Fitting an antibody to a ribosome-associated protein

This site on a ribosome-associated protein from the Terrabacteria group posed a mixed chemical problem. A helix presented valine and isoleucine among lysine and glutamines, so a binder had to cover nonpolar surface without stranding polar groups away from water. All structures and binding outcomes here were computed rather than measured.

Target sequence: MHDVVVTGPLPLGAFLKLTGVAATGGQAKVIVQSGAVSVNGATETRRGRTLGIGDVVRVGTREYRVWSSPD

Starting antibody Fv: VH: QVQLVQSGAEVKKPGSSVKVSCKASGYIGTVYTISWVRQAPGQGLEYLGIILPFADIENYNEKFKGRVTITADKSTSTAYMELSSLRSEDTAVYYCARREFSDDFGKIGIEVWGQGTMVTVSS VL: DVVMTQSPLSLPVTLGQPASISCRSSQSFSSEPQLKLFYWFQQRPGQSPRRLIYEVSNRDSGVPDRFSGSGSGTDFTLKISRVEAEDVGVYYCMQSLQLSPTFGQGTKLEIK

Folding the sequences together gives this model.
Amino acid sequence: MHDVVVTGPLPLGAFLKLTGVAATGGQAKVIVQSGAVSVNGATETRRGRTLGIGDVVRVGTREYRVWSSPD
Amino acid sequence: QVQLVQSGAEVKKPGSSVKVSCKASGYIGTVYTISWVRQAPGQGLEYLGIILPFADIENYNEKFKGRVTITADKSTSTAYMELSSLRSEDTAVYYCARREFSDDFGKIGIEVWGQGTMVTVSS
Amino acid sequence: DVVMTQSPLSLPVTLGQPASISCRSSQSFSSEPQLKLFYWFQQRPGQSPRRLIYEVSNRDSGVPDRFSGSGSGTDFTLKISRVEAEDVGVYYCMQSLQLSPTFGQGTKLEIK
């Protein structure tokens, strides 16, 4: 499990680019549409899905938790 | 007209490993997925896992986690599935399936299947 | 795991007659995005499987219009309006609501 610190709500596609899973928006679209990504245990097919604090994103064998930084 | 050609049939002893190859030809594209599915004699289809080589993503059926490894060699357009600690219930035809995507993904990708590889596990 | 249950498992049909295959899911496809995760596959005798219907109702390239898919929630149906000899084979539903897809047991369609 990897905690990923974000500064506000972001779409799944942007999250995949932020984490380096996808190099481009086009790659993020294919990754999501391939059924390779789940959010909170359910496959997500929309790269525009907004992620919130505590959401768990799984991509293949990698697992990420959306988290906030104390500032 | 992408075609997938898999490696030939194998006979293995229990406890050994098998590595099946799946080579693509006649295609032009770098954004694709390779899935592996098996079918025991007279039985239905069972998913093993998927690889997305362009993003270094692999996902495995939890039933096979720890025994299955899926890899890809982008330079030869070949994917591999290795199944270790073989048992008699692993006797099956193993298929690879490729889904090819265009640059603008308004549509589901084109899907093709390999011819299948029979793996027989017997003492 | 999401269990996909098909009925009937064996379907003898007279040439030219309609055929209907049911698939029930243990988990509901309760939204439009989730419906995009339901598929039908065809496997002719001695051949590899092929994708037949994607996203519940969309025919794949080269699939004749006598094939149609429908359903929502937990209940899905594949229909063949007039069965032809080339339709002989086994039909599988598949879900990918979770990262590991699962298939139904298959329905063997035969000409009687």

The prefixes H: and L: mark the heavy and light chains, and target residues have no prefix. Numbering is sequential along each chain. Each step was made on, and compared with, the best design so far, called the template. Initially, CDR-H2 covered the helix around I31, CDR-H3 lay against K29 and V30, and the light chain met the V37 strand and the T43 loop.

1. The variant with H:A55->D and H:F105->N was predicted to perform worse than the template. H:A55 had rested on I31 and H:F105 on K29 and V30, but the variant could not be placed reliably. Putting polar groups against this surface may have been costly, though neither mutation was isolated.

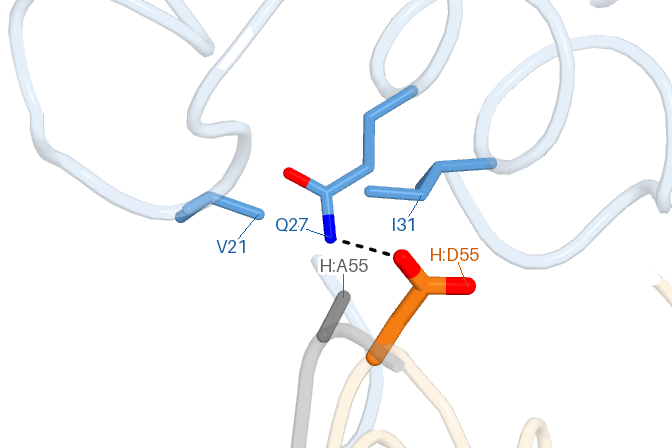
H:A55->D is shown near V21, Q27 and I31, with the old side chain gray, the new one orange and target residues blue. Each close-up shows one of several predicted models, with close polar atoms joined by dashes; the description keeps to bonds found in a majority of the models.

2. Versus the template, H:I57->E bound far worse in the model. The CDR-H2 isoleucine had lain against I31 and V59. No dependable structure emerged, but burying a carboxylate between these hydrocarbon side chains was probably unfavorable.

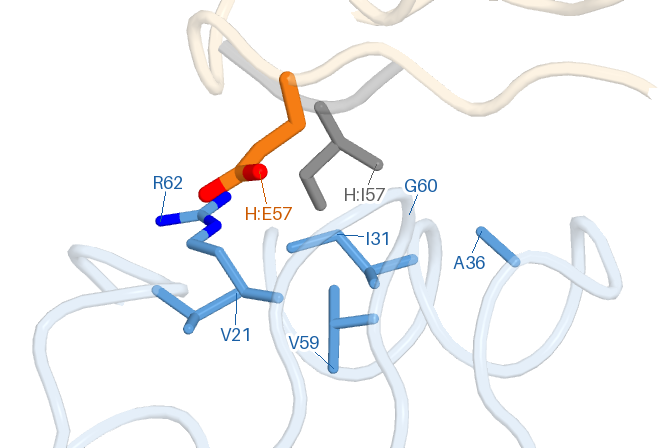
H:I57->E is overlaid on the template pose near I31, V59 and R62.

3. With H:A55->N and H:R99->G, the binder was expected to bind far less tightly. H:A55 had contacted I31, while H:R99 only grazed Q33 and S34. The new contacts were uncertain; asparagine may have crowded I31, or glycine loosened CDR-H3.

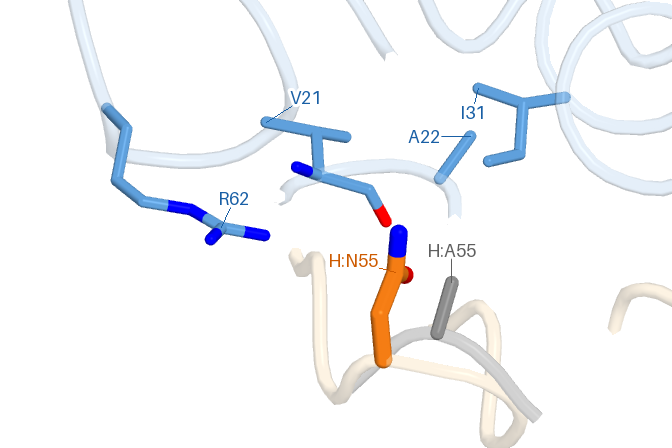
H:A55->N is overlaid on the template pose near V21, I31 and R62.

4. Together, H:V31->Y and H:F54->I were about neutral for predicted binding and were not kept. Tyrosine preserved the CDR-H1 contact with V30, but isoleucine merely brushed Q27, where phenylalanine had covered Q27, V30 and I31. New contacts from H:F101 to Q33 and S34 may have offset this and losses at A36 and T45.

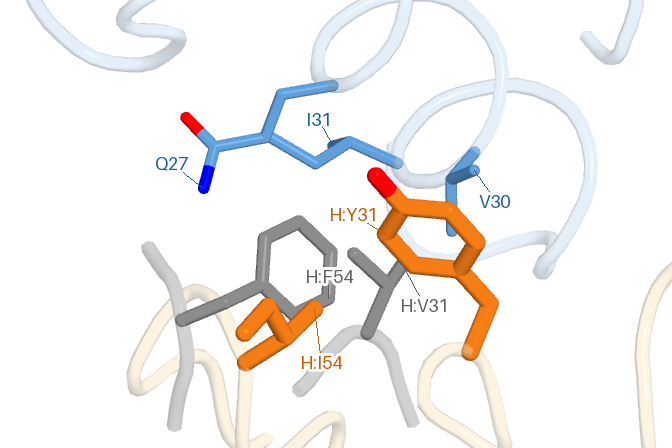
H:V31->Y and H:F54->I appear with Q27, V30 and I31.

5. When H:F54->Q and L:L99->Y were tried, modelled binding dropped sharply. H:F54 had covered the helix, and L:L99 in CDR-L3 had fitted against A36, V37, S38 and R58. Without a trustworthy pose, lost nonpolar contact and crowding by tyrosine were both possible causes.

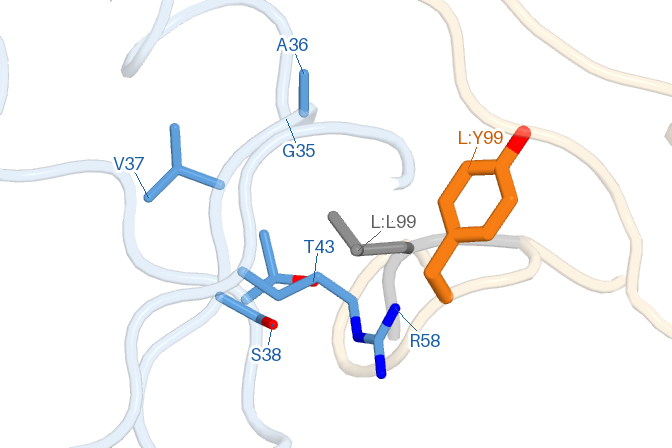
L:L99->Y appears with A36, V37, S38 and R58.

6. H:L52->P with H:F54->P was predicted to leave the antibody far less able to bind. The original pair had flanked I31, and no clear binding mode remained. Proline restricts the backbone and lacks an amide hydrogen, so CDR-H2 may have been distorted.

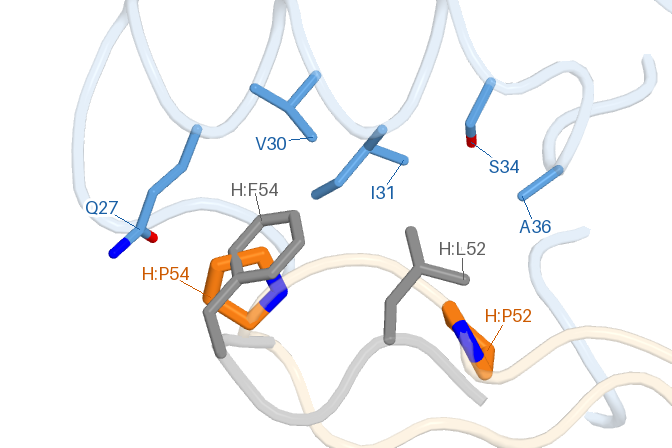
H:L52->P and H:F54->P appear with Q27, V30, I31 and A36.

7. The variant with H:I57->R and H:R99->G performed far worse than the template in the calculation. Its placement was unresolved. As in step 2, a charge replaced the isoleucine facing I31 and V59, although the glycine could also have contributed.

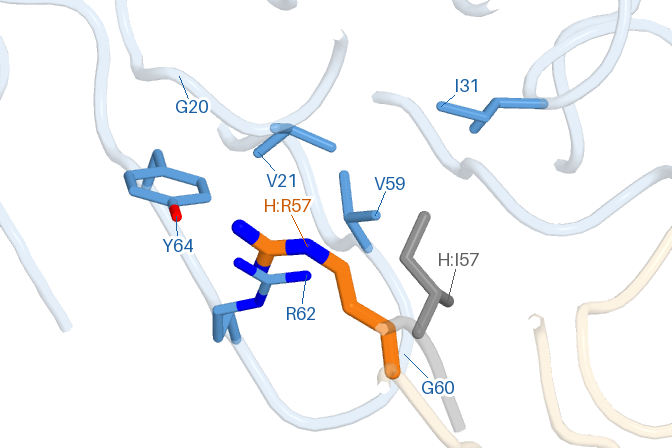
H:I57->R is overlaid on the template pose near I31, V59 and R62.

8. Compared with the template, H:I57->Q was predicted to bind worse. Again no reliable contacts replaced those with I31 and V59. Neutral glutamine cost less than glutamate, suggesting that this patch disfavored polarity, and charge especially.

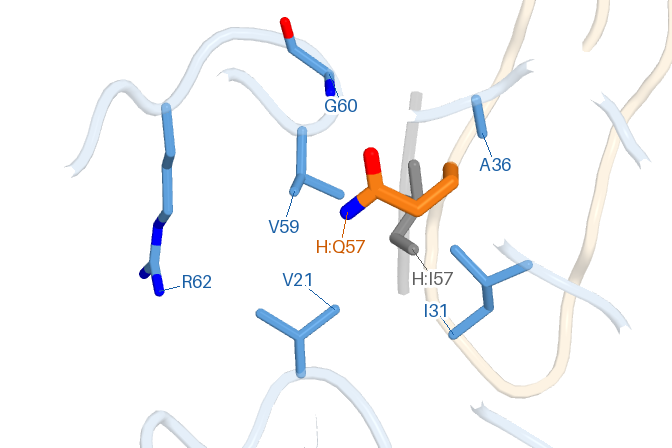
H:I57->Q appears with I31, A36 and V59.

9. With H:T33->H and H:F54->S, binding was expected to be much weaker. H:T33 had only skimmed S34, whereas H:F54 had spread across the helix. The new arrangement was uncertain, but serine was probably too small to replace the ring, and histidine may have been too bulky.

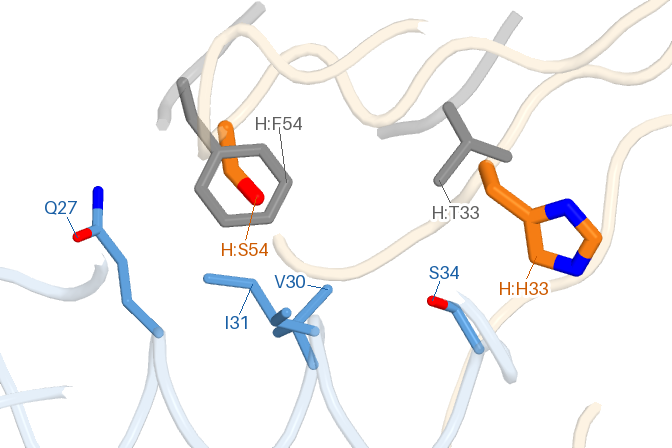
H:T33->H and H:F54->S appear with Q27, V30, I31 and S34.

10. H:D103->E was an improvement for predicted binding and entered the template. Neither acid made a stable target contact from this CDR-H3 position, so the contacts did not explain the gain.

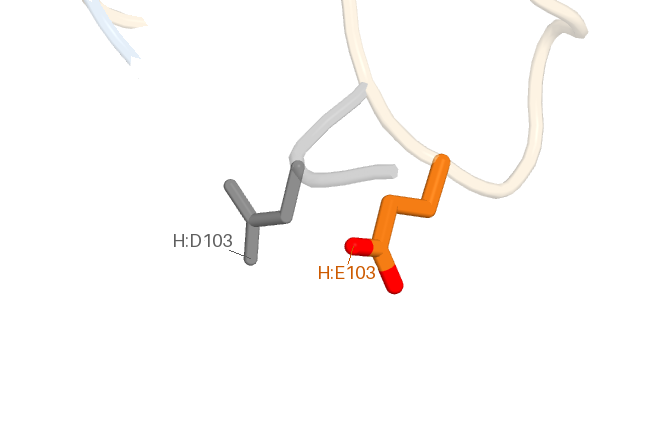
H:D103->E is shown with the old binder overlaid on the new pose and no target residue close enough to draw.

11. When H:F105->S and H:G106->D were tried, computed binding rose greatly, and both were carried forward. In the updated template, neither position had held a steady contact. Now the H:S105 backbone hydrogen-bonded to K29, while H:D106 formed a salt bridge with K29 and a hydrogen bond with Q33. Nearby, the H:S102 backbone bonded to K29, H:E103 met G26, and H:F101 met Q33. Charge pairing plausibly helped, but the two mutations were not separated.

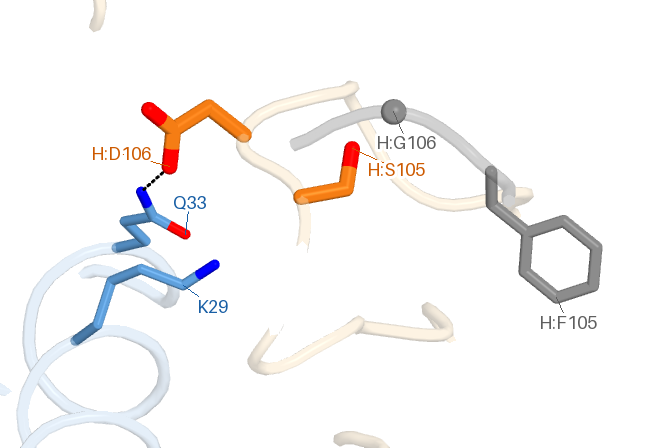
H:F105->S and H:G106->D appear with K29 and Q33, with the old binder overlaid on the new pose.

12. H:E58->Q was predicted to leave the antibody about as able to bind, and the template stood. Both side chains only grazed G60 and T61, so charge at this edge of CDR-H2 seemed to matter little.

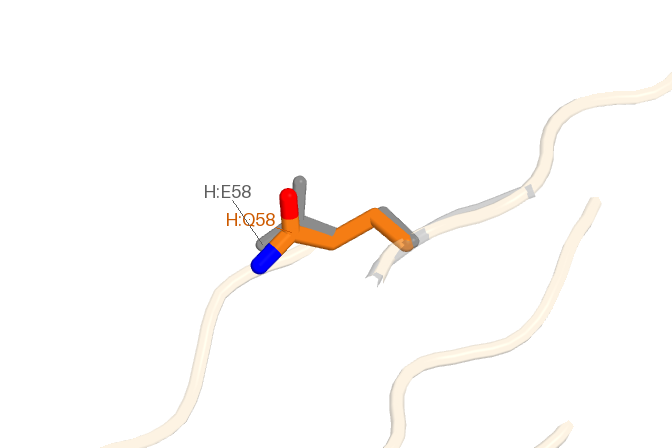
H:E58->Q is shown with no target residue close enough to draw.

13. The variant with H:S102->R and L:K36->P was computed to perform worse than the template. Arginine lost the backbone bond to K29, and proline lost the lysine's faint contact with T45. H:E103 gained a hydrogen bond to T24, but H:F101 and H:D106 released Q33, and L:P33 left R46. Either loop may have shifted unfavorably.

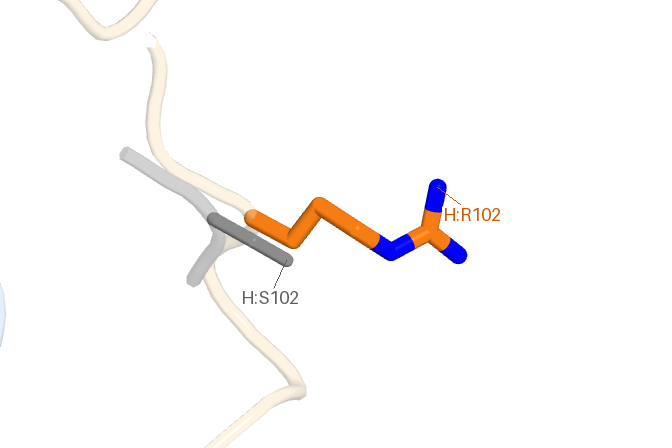
H:S102->R is shown with no target residue within drawing range.

14. Versus the template, H:S102->V bound far worse in the model. Backbone bonds from H:S102 and H:E103 to K29 disappeared, as did the bond from H:D106 to Q33. Valine branches close to the backbone and may have disfavored the loop shape that serine allowed.

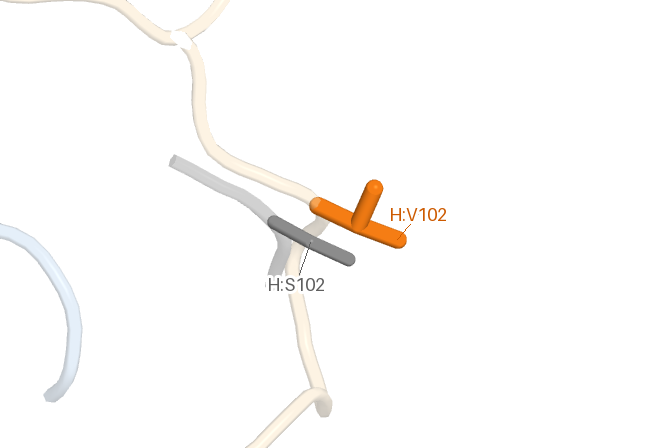
H:S102->V is shown without target residues.

15. With L:L37->Q and L:Q98->K, the binder was expected to bind less tightly. Glutamine still lay against T43 and T45, and lysine retained the backbone bond to T43. Only the contact between H:F101 and Q33 was lost, leaving the decline largely unexplained.

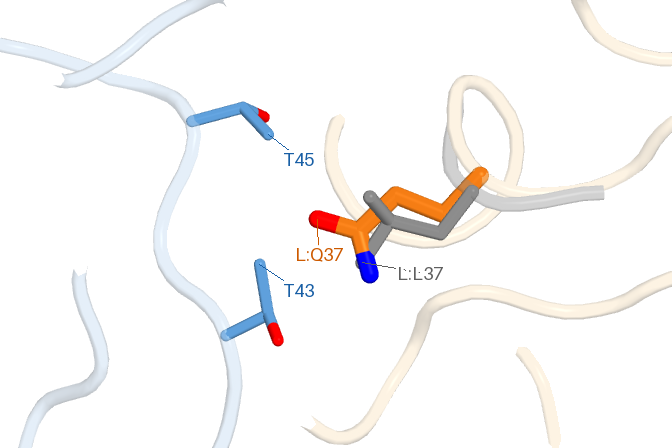
L:L37->Q appears with T43 and T45.

16. H:S102->L was a setback for predicted binding. Leucine only brushed K29 in place of the backbone bond, and H:F101 and H:D106 again released Q33. New hydrogen bonds from H:E103 to T24 and L:P33 to T45 did not compensate. Like arginine and valine, leucine may have been too large for this turn.

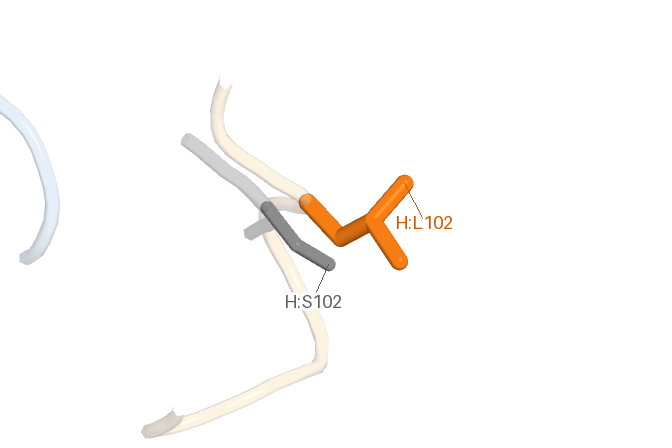
H:S102->L is shown without target residues.

17. When H:N59->L and L:K36->Y were tried, modelled binding dropped. Asparagine had hydrogen-bonded to the backbones of A36 and G60, which leucine could only lean against, and tyrosine lost the slight contact with T45. H:A55 gained a backbone bond to R62, but H:L52 left A36 and H:F101 left Q33 and S34. Unsatisfied target backbone groups were one possible cause.

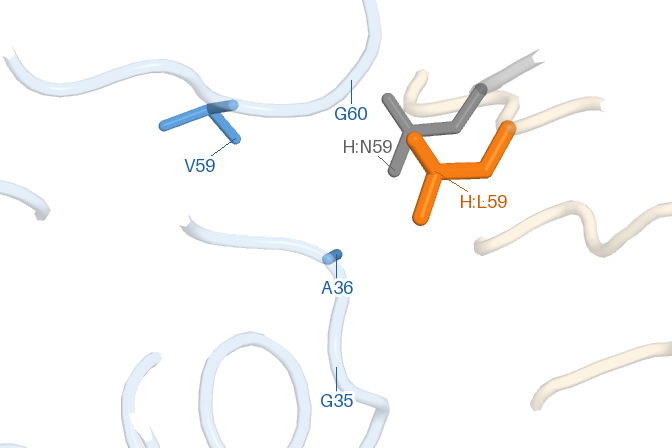
H:N59->L appears with G35, A36, V59 and G60.

18. H:V31->Y with H:F101->L was predicted to leave the antibody better able to bind, and both were kept. Tyrosine maintained the V30 contact, while leucine held V30 and S34 but gave up Q33. H:R99 gained a hydrogen bond to the S34 backbone, although H:S102 and H:S105 lost their backbone bonds to K29 and L:L37 left T45. The pair may have fitted the helix better, but neither could be credited alone.

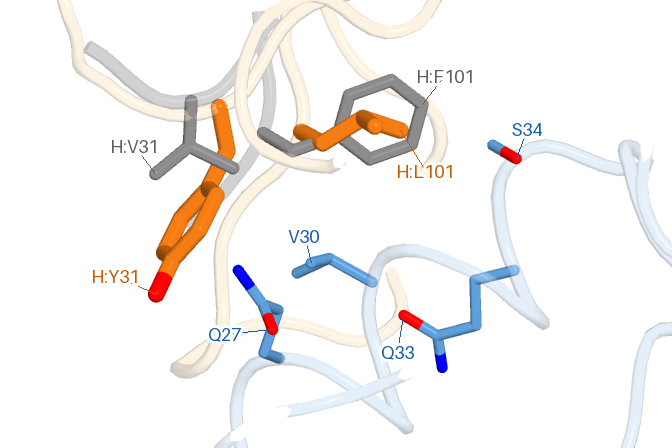
H:V31->Y and H:F101->L appear with Q27, V30, Q33 and S34.

The best design combined H:V31->Y, H:F101->L, H:D103->E, H:F105->S and H:G106->D, and was predicted to bind far better than the start.

Final sequences: VH: QVQLVQSGAEVKKPGSSVKVSCKASGYIGTYYTISWVRQAPGQGLEYLGIILPFADIENYNEKFKGRVTITADKSTSTAYMELSSLRSEDTAVYYCARRELSEDSDKIGIEVWGQGTMVTVSS VL: DVVMTQSPLSLPVTLGQPASISCRSSQSFSSEPQLKLFYWFQQRPGQSPRRLIYEVSNRDSGVPDRFSGSGSGTDFTLKISRVEAEDVGVYYCMQSLQLSPTFGQGTKLEIK

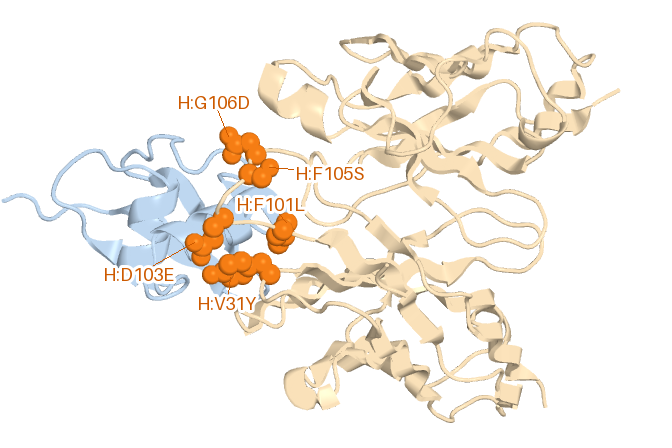
The final complex is shown with the target pale blue, the binder pale orange and the side chains that differ from the start as orange spheres.

Overall, the predictions favored nonpolar cover for V30, I31 and V59, supplied by aromatic H:Y31 and H:F54, aliphatic H:L52, H:I57 and H:L101, and small H:A55. Beside this patch they favored a polar CDR-H3, with acidic H:D106 facing K29 and Q33, glutamate at H:E103 and a small residue at H:S102. H:N59 and H:R99 provided hydrogen bonds to the target backbone, while CDR-L3 held T43 through its own backbone and laid L:L99 against the strands.

The clearest choices to avoid were polar or charged replacements for H:I57 and larger ones for H:S102. On the weaker evidence of paired mutations, the predictions also disfavored prolines in CDR-H2, polar replacements for H:F54 or H:A55, and glycine in place of H:R99.